# Mutations in a nanobody modelled against a Cryobacterium cupin protein

The target was a cupin domain-containing protein from Cryobacterium, possibly a single domain of the full protein.

Target sequence: METSVGPTTFIPDIIDGTVVEPGRIHHTKVLSSPGVRVVVLTFEAGHILQEHNAPKVLLMQALAGRLLVSANGAVHELTPGALLRLDANVPHSVEAFEESRLMLTLIG

Starting nanobody: QVQLQESGGGLEQPGGSLRLSCATSGVTSNLYSTGWYRQAPGKQRELVATFINGRYKYYADFVEGRFTISRDNAKNTVYLQMNGLRPEDTAVYYCHAKEKIRDIFGARSYWGQGTQVTVSS

The predicted pose of the binder on its target:
């Protein structure tokens, strides 16, 4: 985990710090600084992050793999290159269809 | 547990229609998703359409608006209406259900035995 005290933070490879944990979604704390937090969730195929919400604006991006995100009346497929933004407190759930790395950026 | 029984497969011409049914028995209140996968010879099983959390519908891109998923909650039955059938839709179609799990671990999956859909001229 990187806790920034200066004006910049550089992490050369977010995925390198991640761990596939059998039977669990693994949470890797990547970055914590004022107004922004980054976490990576590592999924095995078939894992579900049950419906919940966050009190912050949330950006969701797949660094690897393939996930379905259900939120606000719609289902979105996340693969590398896609971006989903959720307002604070929007309920969402996530299902991985293969080994996946989901980057969550919390803003505010 | 959950038991799934598919019906409605068969032989159809290109452009034709079929309606698949999946009757679900057992404890259905704890399902995260219920829907349809397909597997053509020599290919991996792929998601076609599914209900998620009892209120979201998802369709794979290859469906291109041709298939519609629906349900009859009184009968615990999920349907796949397949219109505009093409030869590439030929596959075994499987009903699939996935449990909600109260923790963050993976959900248990249940599969039907499959129903053959064949589209040929």
């Amino acid at each position: 985990m990187e806790t920034s005290v200066g004006p910049t933070t550089f992490i050369p490879d977010i995925i390198d710090g991640t761990v596939v944990e059998p039977g669990r979604i693994h949470h890797t704390k990547v970055l914590s600084s004022p107004g922004v937090r980054v976490v990576v969730l590592t999924f095995e195929a078939g894992h579900i992050l049950q419906e919940h919400n966050a009190p912050k604006v949330l950006l969701m991006q797949a660094l690897a793999g393939r996930l379905l995100v259900s939120a606000n009346g719609a289902v979105h497929e996340l693969t590398p290159g896609a971006l989903l933004r959720l307002d604070a407190n929007v309920p969402h759930s996530v299902e991985a269809f293969e080994e996946s790395r989901l980057m969550l950026t919390l803003i505010g | 547990q959950v038991q799934l029984q598919e019906s409605g497969g068969g032989l159809e011409q290109p452009g034709g229609s079929l309606r698949l049914s999946c009757a679900t028995s057992g404890v259905t209140s704890n399902l995260y998703s219920t829907g349809w996968y397909r597997q053509a010879p020599g290919k991996q099983r792929e998601l076609v359409a599914t209900f998620i959390n009892g209120r979201y519908k998802y369709y794979a891109d290859f469906v291109e608006g041709r298939f519609t998923i629906s349900r009859d909650n009184a009968k615990n039955t999920v349907y796949l209406q397949m219109n505009g059938l093409r030869p590439e839709d030929t596959a075994v179609y499987y009903c699939h259900a996935k449990e909600k799990i109260r923790d963050i671990f993976g959900a248990r999956s249940y599969w039907g035995q499959g129903t053959q859909v064949t589209v040929s001229s």

The site comprised target strand residues G46–I48, L68, S70, A71, A74, V75, E77 and S93–E95, with loop residues G23–I25, Q50, E51, N72, G73 and F97. Both chains are numbered sequentially, without an antibody numbering scheme. All structures and statements about binding here come from computation, not experiment.

At the start, binder Y32 in CDR1 lay against target I48, S93 and E95. CDR2 covered target L68 and much of S70–V75, CDR3 reached target G23, G46, I48 and E95, and framework L47 rested on target F97. Every mutation was made in the binder, and each mutant was compared with the best design so far, called the template.

## I52V/Y58L

The modelled interaction got weaker with I52V/Y58L. In the template's CDR2, I52 packed against target V75, and Y58 against L68 and V75. The mutant had no reliable pose. Both replacements were smaller and may have covered this hydrophobic patch less fully, although their effects could not be separated.

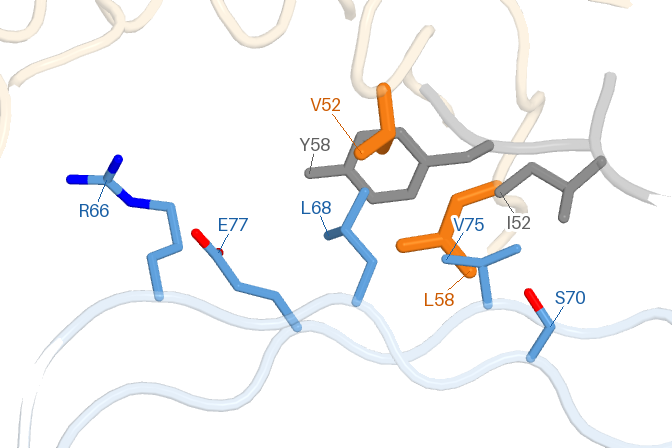
I52V/Y58L near target L68 and V75, with old side chains in gray, new ones in orange and target residues in blue. Dashes in these pictures mark polar contacts in a single prediction; only those that persist from model to model count as bonds in the text.

## Y58R

Y58R alone also weakened the modelled interaction, and the binder could not be placed with confidence. A flexible, charged arginine was presumably a poor substitute for an aromatic ring over target L68 and V75.

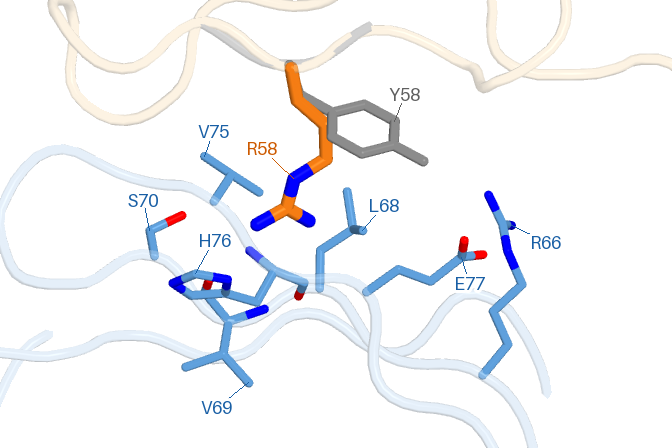
Y58R laid onto the template's pose, near target R66, L68 and V75.

## I52N/Y56H

For I52N/Y56H, the modelled interaction was weaker. Y56 in CDR2 had lain across target S70, A71, G73, A74 and V75, with I52 also on V75. The new pose was uncertain, but smaller, more polar side chains plausibly suited this largely nonpolar surface less well.

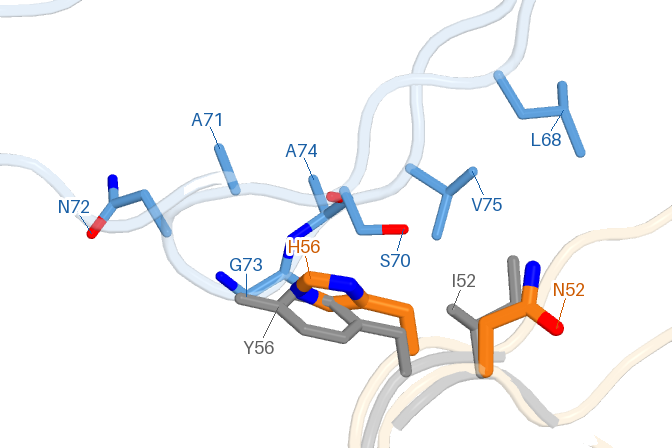
I52N/Y56H laid onto the template's pose, near target S70–V75.

## K57T/D103E

K57T/D103E made the modelled interaction stronger and became the template. In CDR2, T57 only grazed target V75, as K57 had. In CDR3, the longer E103 brushed target Q50, whereas D103 had made no steady contact. Binder N53 lost its hydrogen bond to target S93, and binder K98 its packing on G46. These contacts did not explain the gain.

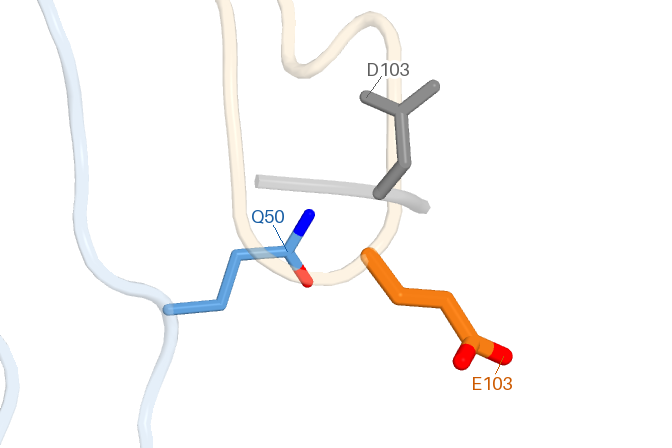
D103E beside target Q50.

## R55L/G106Y

With R55L/G106Y, the modelled interaction became much weaker, and no dependable pose emerged. Leucine could not reproduce the salt bridge between R55 in CDR2 and target E51. G106 in CDR3 had lightly touched target H47 and I48, where a tyrosine may have been too bulky. Either mutation could have been responsible.

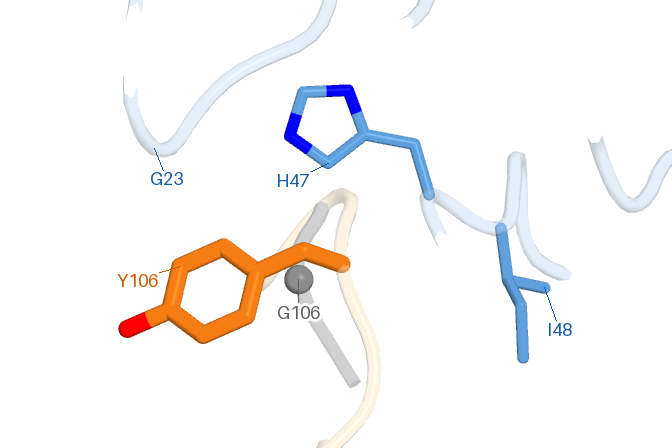
G106Y near target G23, H47 and I48.

## I52L/Y58F

The pair I52L/Y58F greatly weakened the modelled interaction. Both CDR2 residues stayed hydrophobic, but leucine branches differently from isoleucine, and phenylalanine lacks the tyrosine hydroxyl. The fit around target L68 and V75 may depend on such details, though the pose was too uncertain to show this.

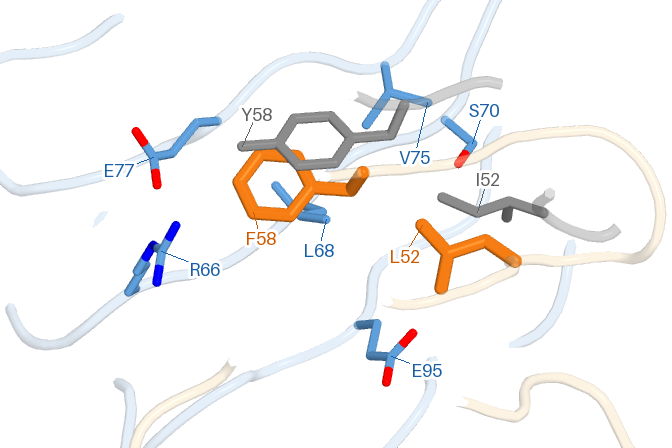
I52L/Y58F near target L68, V75 and E77.

## K98L/I104Q

A much weaker modelled interaction followed K98L/I104Q in CDR3. K98 had formed a salt bridge with target E95, hydrogen-bonded to the G46 backbone and packed on I48 and E95. I104 had only skimmed target I25, I48 and L49. Losing the lysine's charge was the likelier cause, but it was not tested alone and the mutant lacked a credible pose.

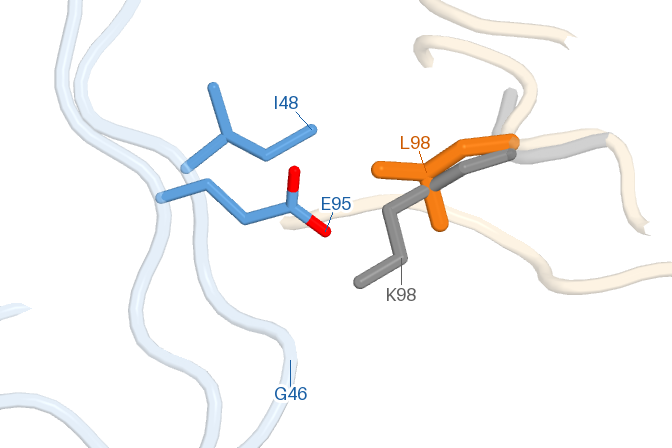
K98L laid onto the template's pose, near target G46, I48 and E95.

## Y32D/N53R

Y32D/N53R left the modelled interaction far weaker and the pose unresolved. Y32 had packed on target I48, S93 and E95 and hydrogen-bonded to S93, while N53 in CDR2 had made only glancing contact with E51 and S93. Aspartate removed the ring and would bring negative charge near E95, and arginine may have crowded the site.

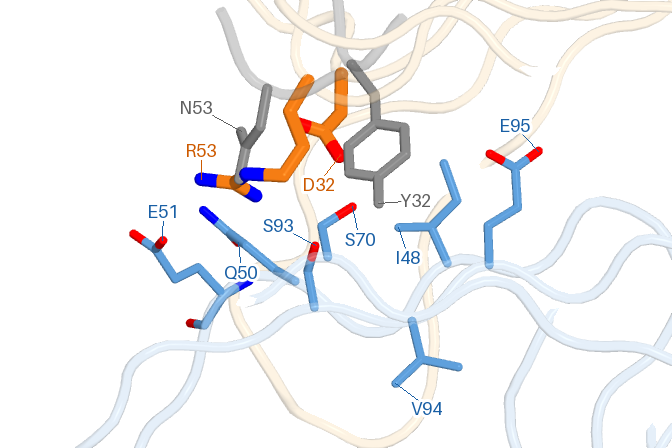
Y32D/N53R near target I48, E51, S93 and E95.

## Y58F/A107V

The modelled interaction weakened with Y58F/A107V. F58 still packed on target L68 and V75, and V107 in CDR3 rested on target I48 as alanine had. Elsewhere, binder Y56 lost a hydrogen bond to the target N72 backbone that was present in the template. This suggested a small shift, attributable to neither mutation individually.

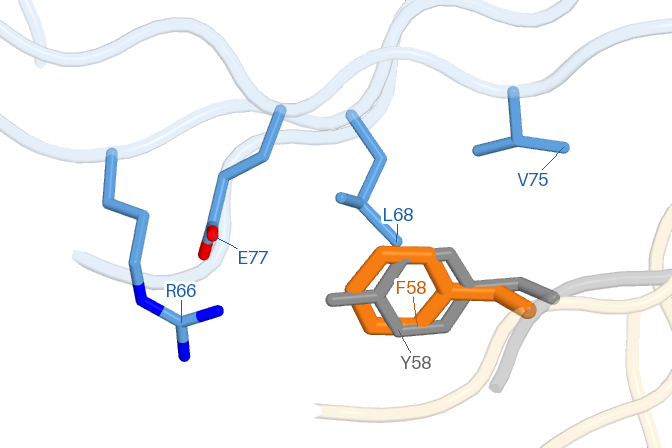
Y58F near target R66, L68, V75 and E77.

## R55I

On its own, R55I gave a weaker modelled interaction, without a trustworthy pose. Isoleucine cannot pair with the carboxylate of target E51, so the result supported a role for the arginine's salt bridge.

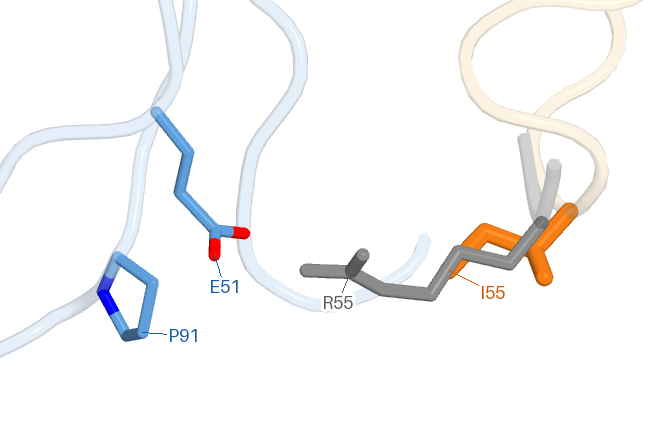
R55I near target E51 and P91.

## Y56I/E103S

Y56I/E103S sharply weakened the modelled interaction, leaving the binder's placement uncertain. Isoleucine offered neither the flat ring that Y56 laid across the target's S70–V75 stretch nor a side-chain hydrogen bond for the N72 backbone. This probably mattered more than shortening E103, which had merely brushed target Q50.

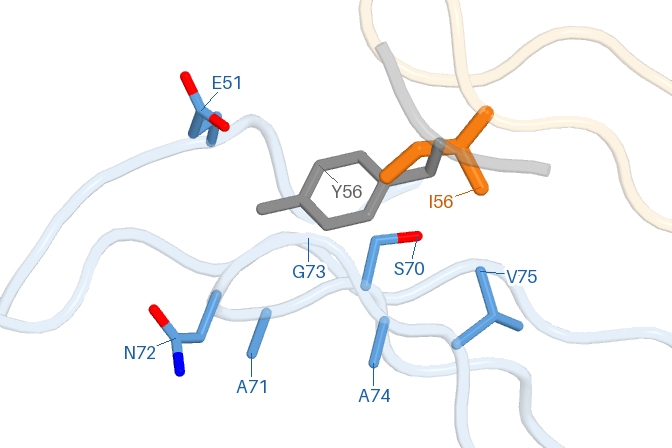
Y56I near target E51 and S70–V75.

## N53K/Y58F

The modelled interaction was much weaker for N53K/Y58F, which had no well-defined pose. N53 had sat in light contact with target E51 and S93, and Y58 on L68 and V75. Because an earlier mutant containing F58 had kept its pose, the long lysine may have fitted poorly despite the nearby negative charge.

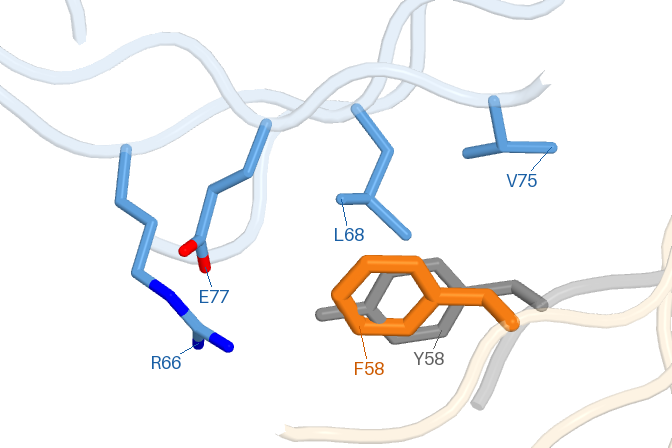
Y58F beside target L68 and V75, with R66 and E77.

## F105Y

F105Y in CDR3 strengthened the modelled interaction and was carried into the template. F105 had packed on target R24, whereas Y105 lightly touched R24, I25, H27, H47 and I48. Binder N53 also regained its hydrogen bond to target S93. The added hydroxyl may have suited this partly polar surface, although it formed no steady hydrogen bond itself.

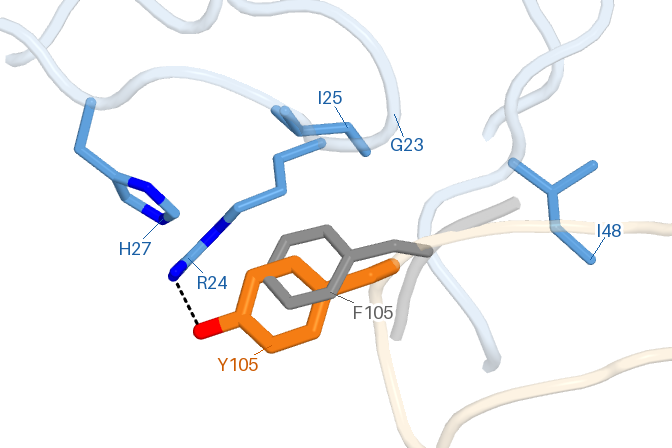
F105Y near target G23–I25, H27 and I48.

## S33T/Y105P

Combining S33T and Y105P produced a weaker modelled interaction. In CDR1, T33 grazed target E95, where serine had made no steady contact. P105 packed on target G23 in place of the tyrosine's scattered light contacts. Binder K98 gained packing on target G46 but lost it on E95, binder A107 came off target I48, and the hydrogen bond from binder N53 to target S93 disappeared.

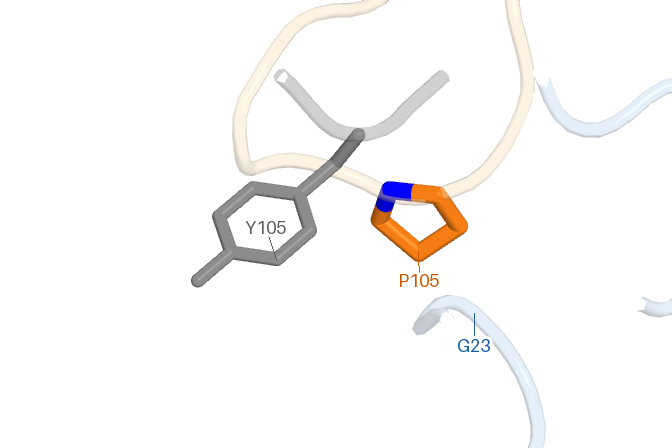
Y105P near target G23, with the template binder laid onto the mutant's pose.

## S33T

S33T by itself made the modelled interaction far weaker. Threonine again just reached target E95, and binder N53 again lost its hydrogen bond to target S93. The extra methyl group may have disturbed the fit around neighbouring binder Y32, and could account for the preceding mutant's decline.

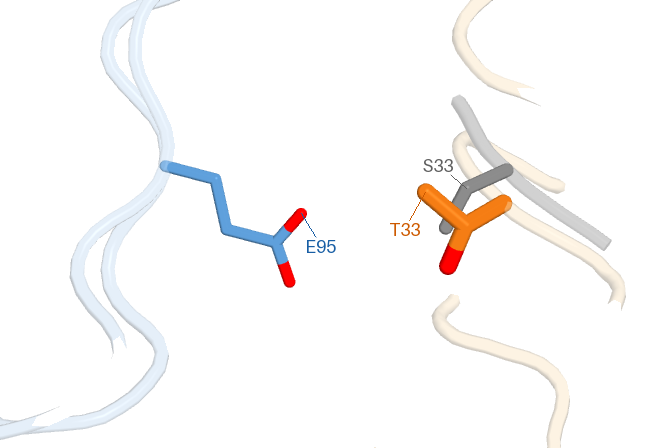
S33T beside target E95.

## Y105V

The modelled interaction got weaker when Y105V was introduced. Valine packed on target R24 but gave up the tyrosine's light contacts with I25, H27, H47 and I48. Spreading contact across this patch appeared more useful than resting on R24 alone.

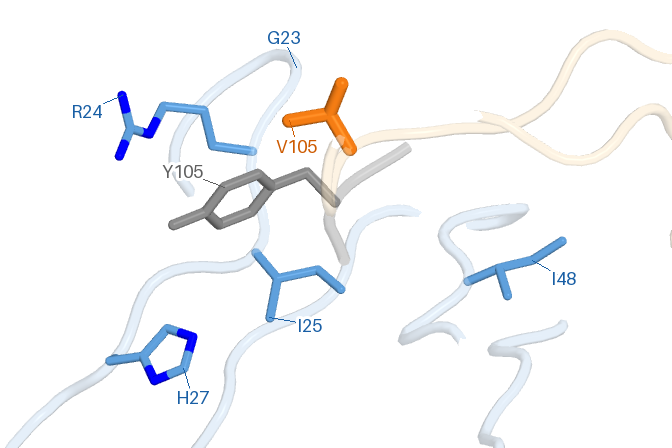
Y105V near target G23–I25, H27 and I48.

## Y105P/A107G

Y105P/A107G yielded a much stronger modelled interaction and became the template. Where tyrosine had touched only lightly, P105 packed on target G23, R24, I25 and H47, and its backbone hydrogen-bonded to that of I48. G107 gave up the alanine's packing on target I48, and binder K98 lost its packing on E95.

In the earlier mutant with T33 and A107, proline had packed only on target G23. Glycine may have given CDR3 the freedom to seat the rigid proline, but neither mutation was tested alone.

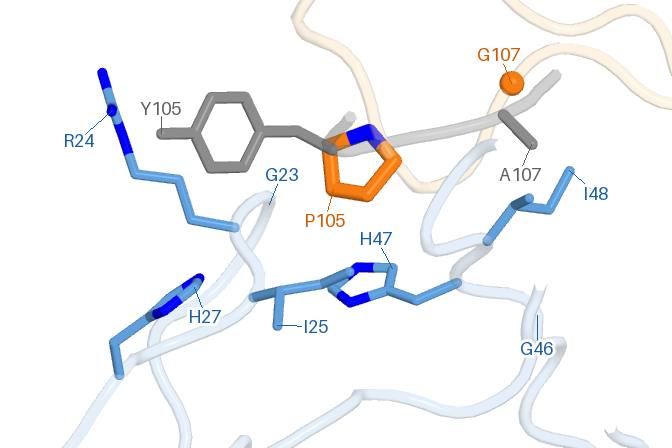
Y105P/A107G near target G23–I25 and G46–I48.

## R55F/Y56M

R55F/Y56M weakened the modelled interaction. F55 lost the salt bridge to target E51 and only skimmed G73. M56 kept packing on target S70, G73 and A74, but not on A71 or V75, and lost the hydrogen bond to the N72 backbone. The bond from binder N53 to target S93 also vanished. Hydrophobic bulk apparently could not replace these polar contacts.

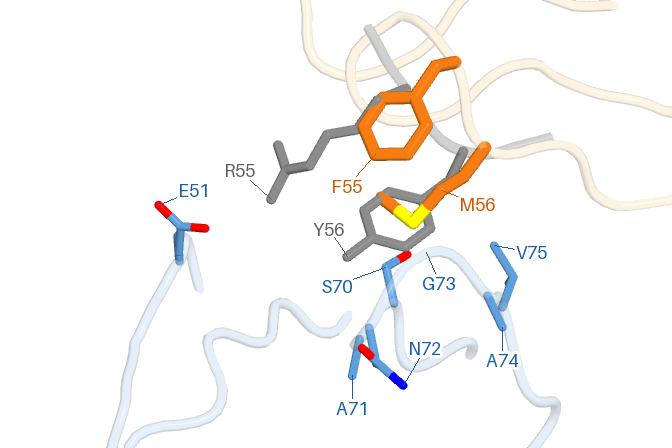
R55F/Y56M near target E51 and S70–V75.

## The resulting design

The best design was the Y105P/A107G mutant, which differed from the start by K57T/D103E/F105P/A107G. Its modelled interaction was much stronger than the starting nanobody's, and its interface was predicted with confidence.

Final sequence: QVQLQESGGGLEQPGGSLRLSCATSGVTSNLYSTGWYRQAPGKQRELVATFINGRYTYYADFVEGRFTISRDNAKNTVYLQMNGLRPEDTAVYYCHAKEKIREIPGGRSYWGQGTQVTVSS

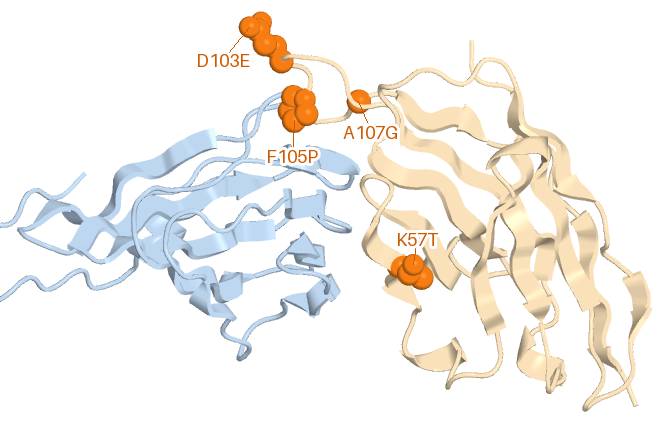
The final complex, with the target in pale blue, the binder in pale orange and side chains that differ from the start as orange spheres.

## What the predictions favor at this site

The predictions favored tyrosines at binder position 32, over target I48, S93 and E95; at 56, across the S70–V75 stretch; and at 58, on L68 and V75, supported by binder I52. They also favored positive charge from binder R55 and K98 opposite target E51 and E95, and a compact N53 that could hydrogen-bond to target S93. Only positions 55 and 58 among these were mutated singly, so the other preferences were less certain.

In CDR3, the preferred combination was P105 with G107, which brought the loop against target G23–I25 and H47 and paired its backbone with I48. In the final model, binder K100 and the I101 backbone also engaged target Q50. Binder D61 remained close to the like-charged target E77, a possible repulsion that was never tested.

The predictions argued against replacing the salt-bridging residues with hydrophobic ones, substituting those tyrosines or I52, and enlarging S33. Mutants with long basic residues at binder position 53 or a bulky ring at 106 also fared poorly, although each carried another mutation.